# Tuning an antibody Fv against a DUF192 protein

The target is a DUF192 domain-containing protein from Proteiniclasticum.

Target sequence: MTVVLKKENGEVLLENLKEAQGFMGRFKGLMGKTSLPDNEGLRITPCNSIHCFFMRMNIDVLFLDENLCVVHTIFDMKPWRISKVIRGAKSVVEAESGVFQGKVKVGDCLSIGT

Starting Fv, with heavy (HC) and light (LC) chains each numbered sequentially: VH: QVQLVQSGAEVKKPGSSVKVSCKASGGNAKENLISWVRQAPGQGLEWMGWITFKGGETNYAQKFQGRVIITADESSNTAYMELNSLKSEDTAVYYCAKGVPIGGHYARGSSGVVLAIWGQGTMVTVSS VL: DIVLTQTPLSLPVSLGDQASISCRSSQSFLHSNGGNNLHWYLQKPGQSPKLLIYKVSNRFSGVPDRFSGSGSGTDFTLKISRVEAEDLGVYFCSQVGPLVRYTFGAGTKLELK

Predicted structure:
């Protein structure tokens, strides 16, 4: 399902936000793609920590509370890194490196819609 | 095909240390995530910790924090587990196991890594 | 840490029986789409554990279709539709928590009556 991620001021951050599919993520993300399409991201819920084991690209990561307010960010997170457990985080949004940097900061509240 | 071959059985005295090796054959050494899991006789499986070969990052189970040291030698594609201050209750088979990714795109907020490839196990007997 | 409780601890069967093994987690740790990092391993006598089922219901490569997994939230089940001699051994459920930390259940021994 395709949804849009925005800041409160209406700025569109992602036009193609995907949720984790099925009971498990599919091992298809790295296969058949050379990069992420522009405006694509992935939301993982519930989630308060992440790892980049087996990743082949850098990513930007937003940790969100229950109101979709940013409680922590990691920009340009490299493969084979692991975050700490982020208190208050209820979900995570991941996108290609550079998508959120300079546009989103801790304290920003986001909205998800169609 | 990746295989994990462990060092041979050891008999140790209380208070000593043991270092078990786990050599991976095949695969890319930089993409190894190796866990150590032990099993006391007649008991269940107990995860001890993991190491990433790239960067040498470790994470230890709380029970073993301060007694276990997990290391890796990327050039020989080998992981090591050292357990210090041995007691009789440390008598167990020690396994290494390689994490394998299961699905997803980028990072995995709730781990998508399973222990799919196991070594043959190393029996460590601690007796006075 | 997560505690995984398996029942029964011993499950006597006859060959050809259906078998059902339960795993209950002390915490629910789900993705928004119902995904869960709950896995099943089989350890045959004298062997290393082998992965059977990953993420609740997905059979690992080479695992016969008589094995099936189900469950959600905190309650998970492994079923064997018709037990064969090669299925005997100890079954462990496992959950992967934050920071890629592994927990195992105490095991269920599937054995002949």
């Amino acid at each position: 399902m395709t949804v849009v991620l925005k800041k409160e001021n209406g700025e569109v951050l992602l036009e193609n936000l995907k949720e984790a599919q099925g009971f498990m993520g599919r091992f298809k993300g790295l296969m058949g793609k050379t990069s992420l399409p522009d405006n694509e991201g992935l939301r993982i819920t519930p989630c308060n920590s992440i790892h980049c084991f087996f990743m082949r690209m850098n990513i930007d990561v937003l940790f969100l509370d229950e109101n979709l307010c940013v409680v922590h960010t990691i920009f340009d997170m490299k493969p084979w890194r692991i975050s700490k457990v982020i208190r208050g985080a209820k979900s995570v949004v991941e996108a290609e490196s550079g998508v959120f940097q300079g546009k989103v900061k801790v304290g920003d509240c986001l909205s998800i819609g169609t | 095909q990746v295989q994990l071959v462990q060092s041979g059985a050891e008999v140790k005295k209380p208070g000593s240390s043991v270092k078990v090796s786990c050599k991976a054959s095949g695969g890319n050494a930089k993409e190894n995530l190796i866990s150590w899991v032990r099993q006391a006789p007649g008991q269940g499986l107990e995860w001890m910790g993991w190491i990433t070969f790239k960067g040498g990052e470790t994470n230890y189970a709380q029970k073993f924090q301060g007694r276990v040291i997990i290391t890796a030698d990327e050039s020989s594609n080998t992981a090591y587990m050292e357990l210090n201050s041995l007691k009789s209750e440390d008598t167990a088979v020690y396994y290494c196991a390689k994490g394998v990714p299961i699905g997803g795109h980028y990072a995995r907020g709730s781990s998508g890594v399973v222990l799919a490839i196991w070594g043959q196990g190393t029996m460590v007997t601690v007796s006075s | 840490d997560i505690v995984l409780t398996q029942t029964p601890l011993s499950l006597p069967v006859s060959l050809g029986d259906q078998a059902s093994i339960s795993c209950r987690s002390s915490q629910s740790f789900l993705h928004s789409n119902g995904g869960n990092n709950l896995h099943w391993y089989l350890q045959k006598p004298g062997q290393s554990p082998k992965l059977l089922i990953y993420k609740v219901s997905n059979r690992f490569s080479g695992v016969p279709d008589r094995f099936s997994g189900s469950g959600s939230g905190t309650d998970f089940t492994l079923k064997i539709s018709r037990v064969e001699a090669e299925d005997l051994g100890v079954y462990f459920c496992s959950q992967v928590g934050p920071l890629v930390r592994y927990t195992f259940g105490a095991g269920t021994k599937l054995e002949l009556k």

All structures and binding outcomes here are computed rather than measured.

## HC p.Gly103Arg + LC p.Ser57Tyr

With these replacements, the Fv is predicted to bind about as before. HC Gly103 only grazes target Phe27, and LC Ser57 has no consistent partner, so there may be little to lose. The variant cannot be placed reliably, and the starting design remains the current lead.

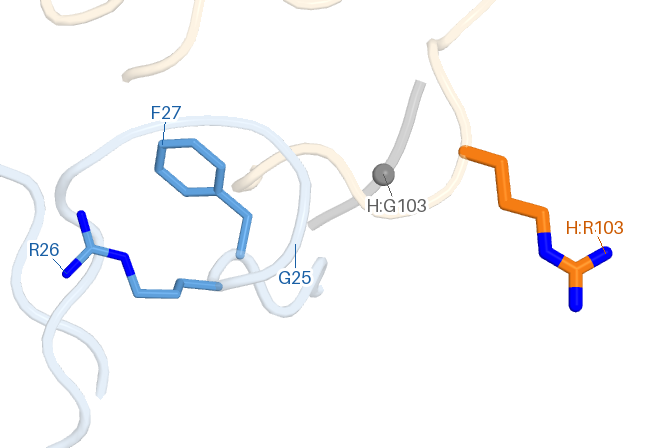
HC p.Gly103Arg, old residue gray and new orange, with target Gly25, Arg26 and Phe27 in blue. Here and below, any dashes link polar atoms that lie close in one sampled model; the description keeps to bonds found in a majority of the models.

## HC p.Arg108Glu + LC p.Leu30Met + LC p.His31Thr + LC p.Lys55Arg

Predicted affinity stands below the current lead's. HC Arg108 rests against target His51, whereas the original LC residues just brush target Pro46 or Gly25. The charge reversal is a reasonable suspect, but it is not isolated and the new geometry is uncertain.

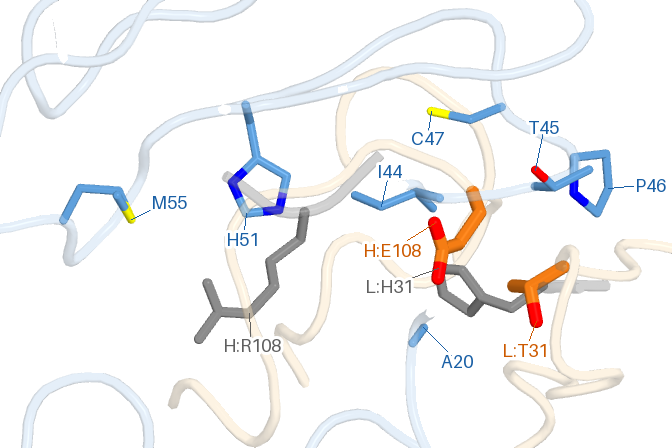
HC p.Arg108Glu + LC p.His31Thr, overlaid on the earlier pose, with target Pro46 and His51.

## HC p.Gly109Ala

This replacement makes the Fv a far better predicted binder and is carried forward. Glycine skims target Cys47, Ser49 and Ile50, and alanine adds a light touch on His51. The Fv shifts, bringing HC His105 against target Ala20 and letting HC Tyr106 hydrogen-bond to the target Thr45 backbone, while HC Val113 and LC Val100 lose their packing. Alanine may help by restricting the shape of CDR-H3.

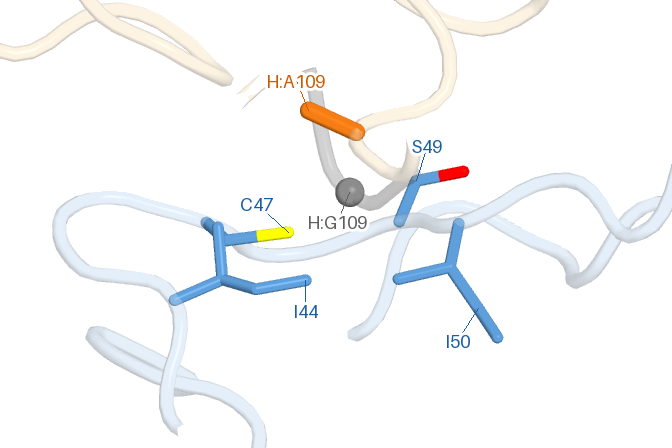
HC p.Gly109Ala with target Cys47, Ser49 and Ile50.

## HC p.Glu57Gln

Introducing glutamine leaves computed affinity essentially unchanged, so it is not kept. Where glutamate grazes target Trp80 and Ile82, the amide hydrogen-bonds to the Trp80 backbone. The pose moves, gaining packing on target Phe54 and His51 but losing it on Ala20 and Thr45, possibly an even trade.

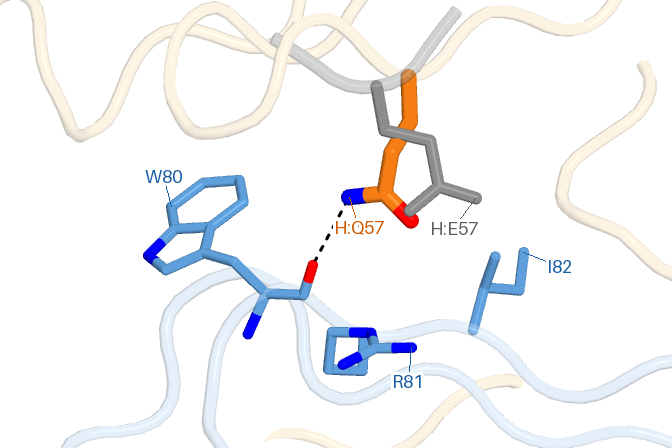
HC p.Glu57Gln with target Trp80, Arg81 and Ile82.

## HC p.Trp50Asp + LC p.Lys55Met

The Fv is now expected to bind far less readily. In the current lead, HC Trp50 lies against target Phe53 and Ile82, and LC Lys55 against target Phe23. The variant has no dependable pose. A small, charged aspartate probably suits that hydrophobic patch poorly, though either replacement could contribute.

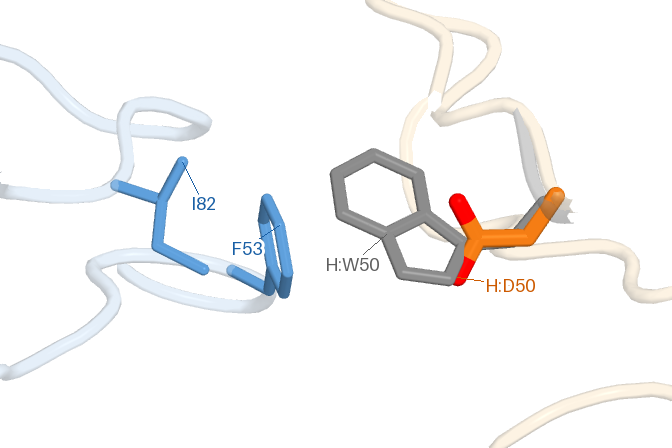
HC p.Trp50Asp, overlaid on the earlier pose, with target Phe53 and Ile82.

## HC p.Leu33Lys + HC p.Tyr106Val + LC p.His31Ser + LC p.Asn58Leu

Modelled affinity falls far below the current lead's. Beforehand, HC Leu33 meets target Phe53, HC Tyr106 engages target Thr45 and Pro46, LC His31 grazes that proline, and LC Asn58 meets target Phe23. The new contacts are unresolved, but adding charge beside a hydrophobic ring and removing the tyrosine are both plausible costs.

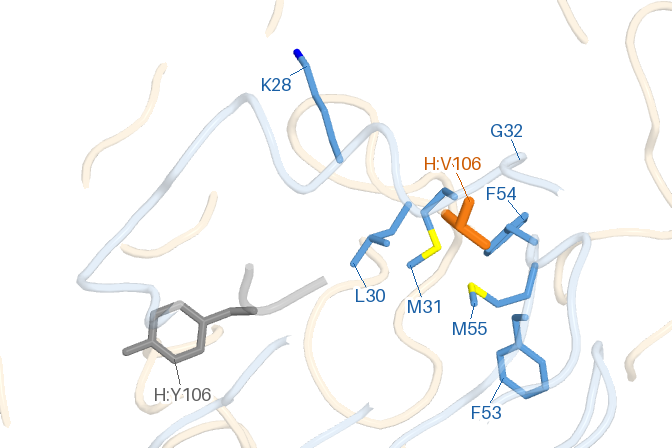
HC p.Tyr106Val, overlaid on the earlier pose, with target Leu30, Met31 and Phe54.

## HC p.Gly55Ala + HC p.Glu57Gln + HC p.Arg108Met + HC p.Ser111Arg

Together these make a better predicted binder, which becomes the current lead. HC Arg108 gives up its packing, its hydrogen bonding to target His51 and a salt bridge to target Glu94. In the shifted pose, methionine settles among hydrophobic target residues Ala20, Met24, Phe27 and Leu42.

Previously unengaged, HC position 111 now hydrogen-bonds through its backbone to target His51, and HC Tyr106 pairs backbones with target Arg56. HC Ala55 and Gln57 only skim the target Trp80 area. CDR-H3 repacking may explain the gain, but no single replacement can be credited.

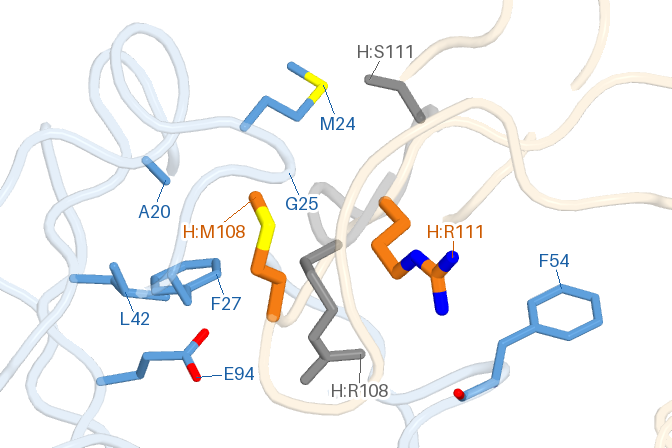
HC p.Arg108Met + HC p.Ser111Arg, old binder overlaid on the new pose, with target Phe27, Leu42 and Phe54.

## HC p.His105Phe + HC p.Met108Arg

Introducing this pair sharply decreases predicted affinity. HC His105 contacts target Phe27 and Leu30 and hydrogen-bonds to the latter's backbone. Phenylalanine cannot make that bond and moves to target Leu36. HC Arg108 leaves methionine's hydrophobic cluster for target Met31, and HC Tyr106 loses target Arg56, suggesting that the whole loop is disturbed.

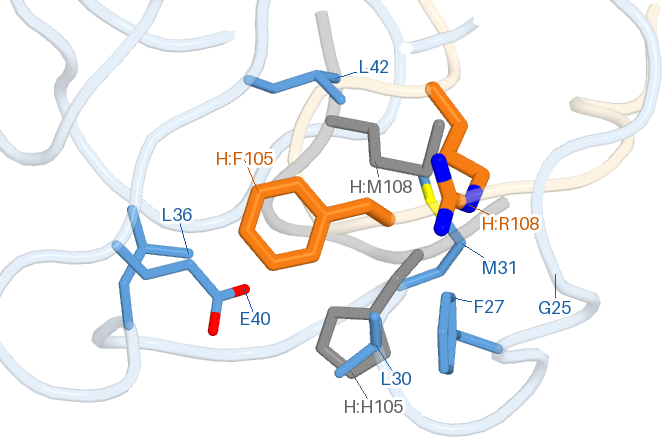
HC p.His105Phe + HC p.Met108Arg with target Phe27, Leu30, Met31 and Leu36.

## HC p.Leu33Phe + HC p.Ile102Val

This variant is predicted to bind much as before and is not retained. HC Phe33 keeps leucine's contact with target Phe53 but drops Phe54, while HC Val102 loses a faint touch on target Met24. Both changes appear tolerated, at least together.

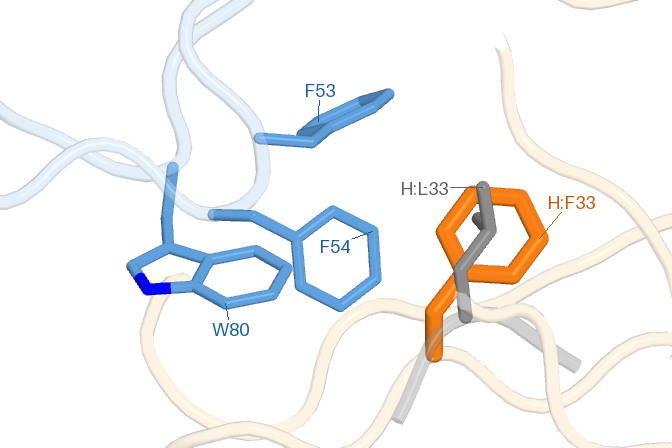
HC p.Leu33Phe with target Phe53, Phe54 and Trp80.

## HC p.Gln57Val + HC p.His105Asp + HC p.Val113Tyr + LC p.Leu99Gln

Computed affinity lands far below the current lead's. Besides the peripheral HC Gln57, this alters HC His105 at target Phe27 and Leu30, HC Val113 at target Phe54, and LC Leu99 at target Ile82 and Val85. Added charge, bulk or polarity could each spoil these nonpolar contacts, but no trustworthy pose emerges to show how.

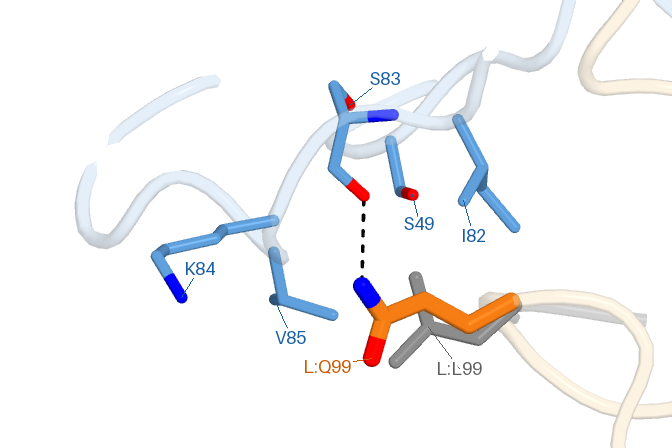
LC p.Leu99Gln with target Ile82, Lys84 and Val85.

## HC p.Ile102Ser + HC p.Tyr106Ile + HC p.Arg111Gln + LC p.Val100Thr

Relative to the current lead, this is a far poorer predicted binder. HC Ser102 no longer brushes target Met24, and LC Thr100 keeps target Phe53 but loses His51. Yet HC Ile106 and Gln111 preserve the backbone bonds to target Arg56 and His51, and the isoleucine adds packing on target Lys33. The contacts do not explain so large a drop.

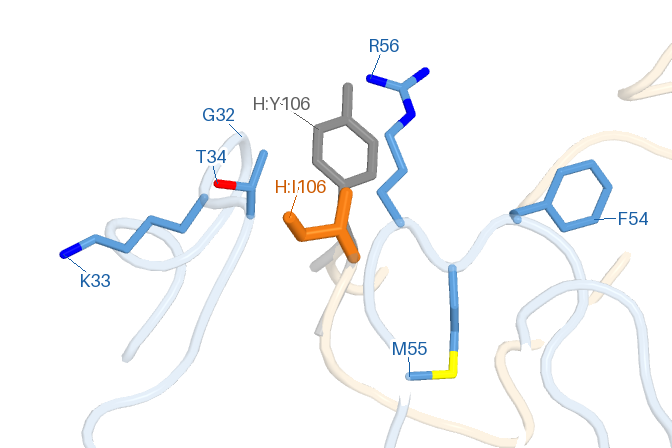
HC p.Tyr106Ile with target Lys33 and Arg56.

## HC p.Ser110Thr

Introducing threonine decreases modelled affinity. Serine hydrogen-bonds to the target His51 backbone through both its own backbone and its hydroxyl, whereas threonine merely grazes target Ala20 and Phe23. As the pose shifts, new packing forms elsewhere, but HC Tyr106 loses target Arg56. The extra methyl probably does not fit serine's site.

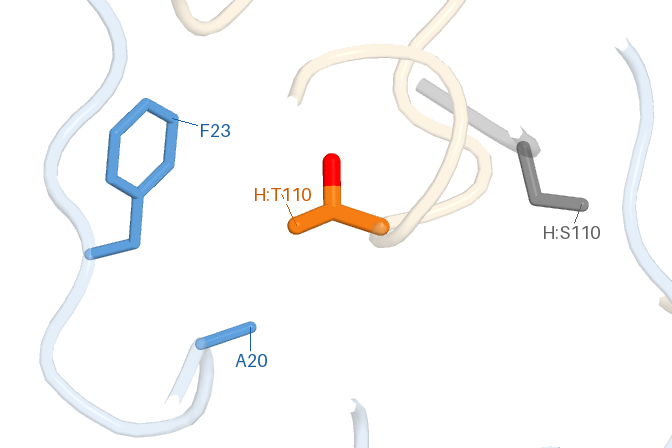
HC p.Ser110Thr, old binder overlaid on the new pose, with target Ala20 and Phe23.

## HC p.Val113Asn

With asparagine here, the Fv is expected to bind far less readily. Valine sits against target Phe54, and the variant cannot be positioned with confidence. A polar amide likely pays to shed its water beside that ring and gets little back.

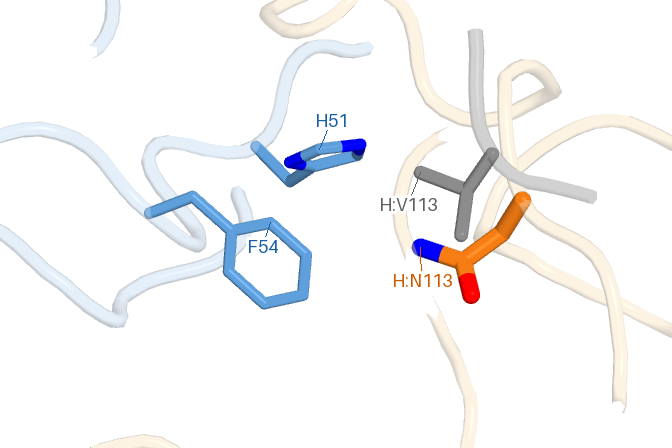
HC p.Val113Asn with target His51 and Phe54.

## HC p.Gly99Thr + HC p.Ala107Leu

Predicted affinity rises above the current lead's, and both replacements are kept. HC Thr99 turns a glancing contact with target Phe54 into packing. HC Leu107 retains alanine's target partners, Leu36 and Met57, and also reaches Leu30 and Ser35. Elsewhere, HC Arg111 gains packing on target Phe54, while HC Glu31 loses a salt bridge to target Arg56. Both larger side chains may fill spare room, though their effects are not separated.

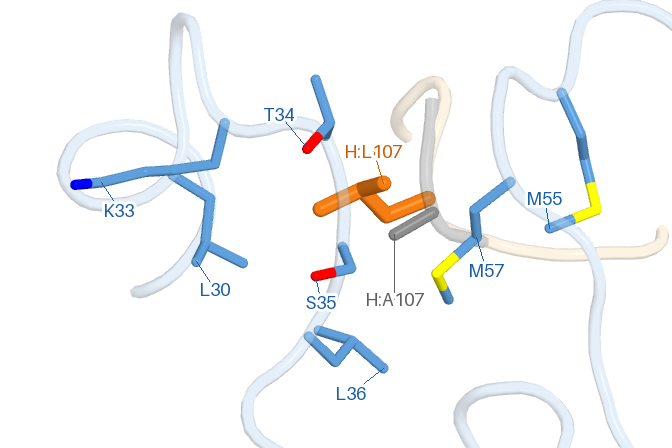
HC p.Ala107Leu with target Leu30, Ser35, Leu36 and Met57.

## The resulting design and what the target wants

The best design carries HC p.Gly55Ala + HC p.Glu57Gln + HC p.Gly99Thr + HC p.Ala107Leu + HC p.Arg108Met + HC p.Gly109Ala + HC p.Ser111Arg. Its interface is confidently modelled, and it is predicted to bind far better than the start.

Final sequence: VH: QVQLVQSGAEVKKPGSSVKVSCKASGGNAKENLISWVRQAPGQGLEWMGWITFKAGQTNYAQKFQGRVIITADESSNTAYMELNSLKSEDTAVYYCAKTVPIGGHYLMASRGVVLAIWGQGTMVTVSS VL: DIVLTQTPLSLPVSLGDQASISCRSSQSFLHSNGGNNLHWYLQKPGQSPKLLIYKVSNRFSGVPDRFSGSGSGTDFTLKISRVEAEDLGVYFCSQVGPLVRYTFGAGTKLELK

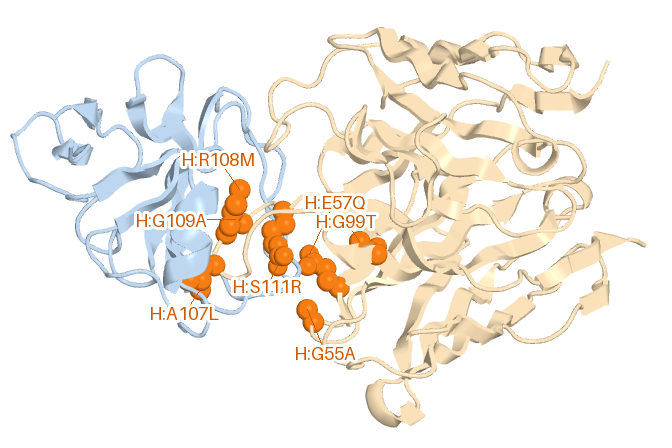
The final complex, target pale blue and binder pale orange, with side chains that differ from the start as orange spheres.

The predictions favor hydrophobic cover for target Phe53, Phe54, Ile82 and Val85, supplied by HC Leu33, Trp50, Pro101 and Val113 and LC Leu99 and Val100. HC Glu31, Thr52, Lys54 and Ala55 surround target Trp80.

In CDR-H3, they favor sizeable nonpolar side chains at HC 107 and 108, alongside HC His105 at target Phe27 and Leu30 and HC Tyr106 at target Arg56. Alanine suits HC 109, whose backbone bonds to target Glu94, and serine suits HC 110, against the target His51 backbone.

The clearest things to avoid are a polar amide at HC 113 and branching at HC 110. Charge at HC 33, 50, 105 or 108 also looks unfavorable, though that evidence comes only from combined replacements.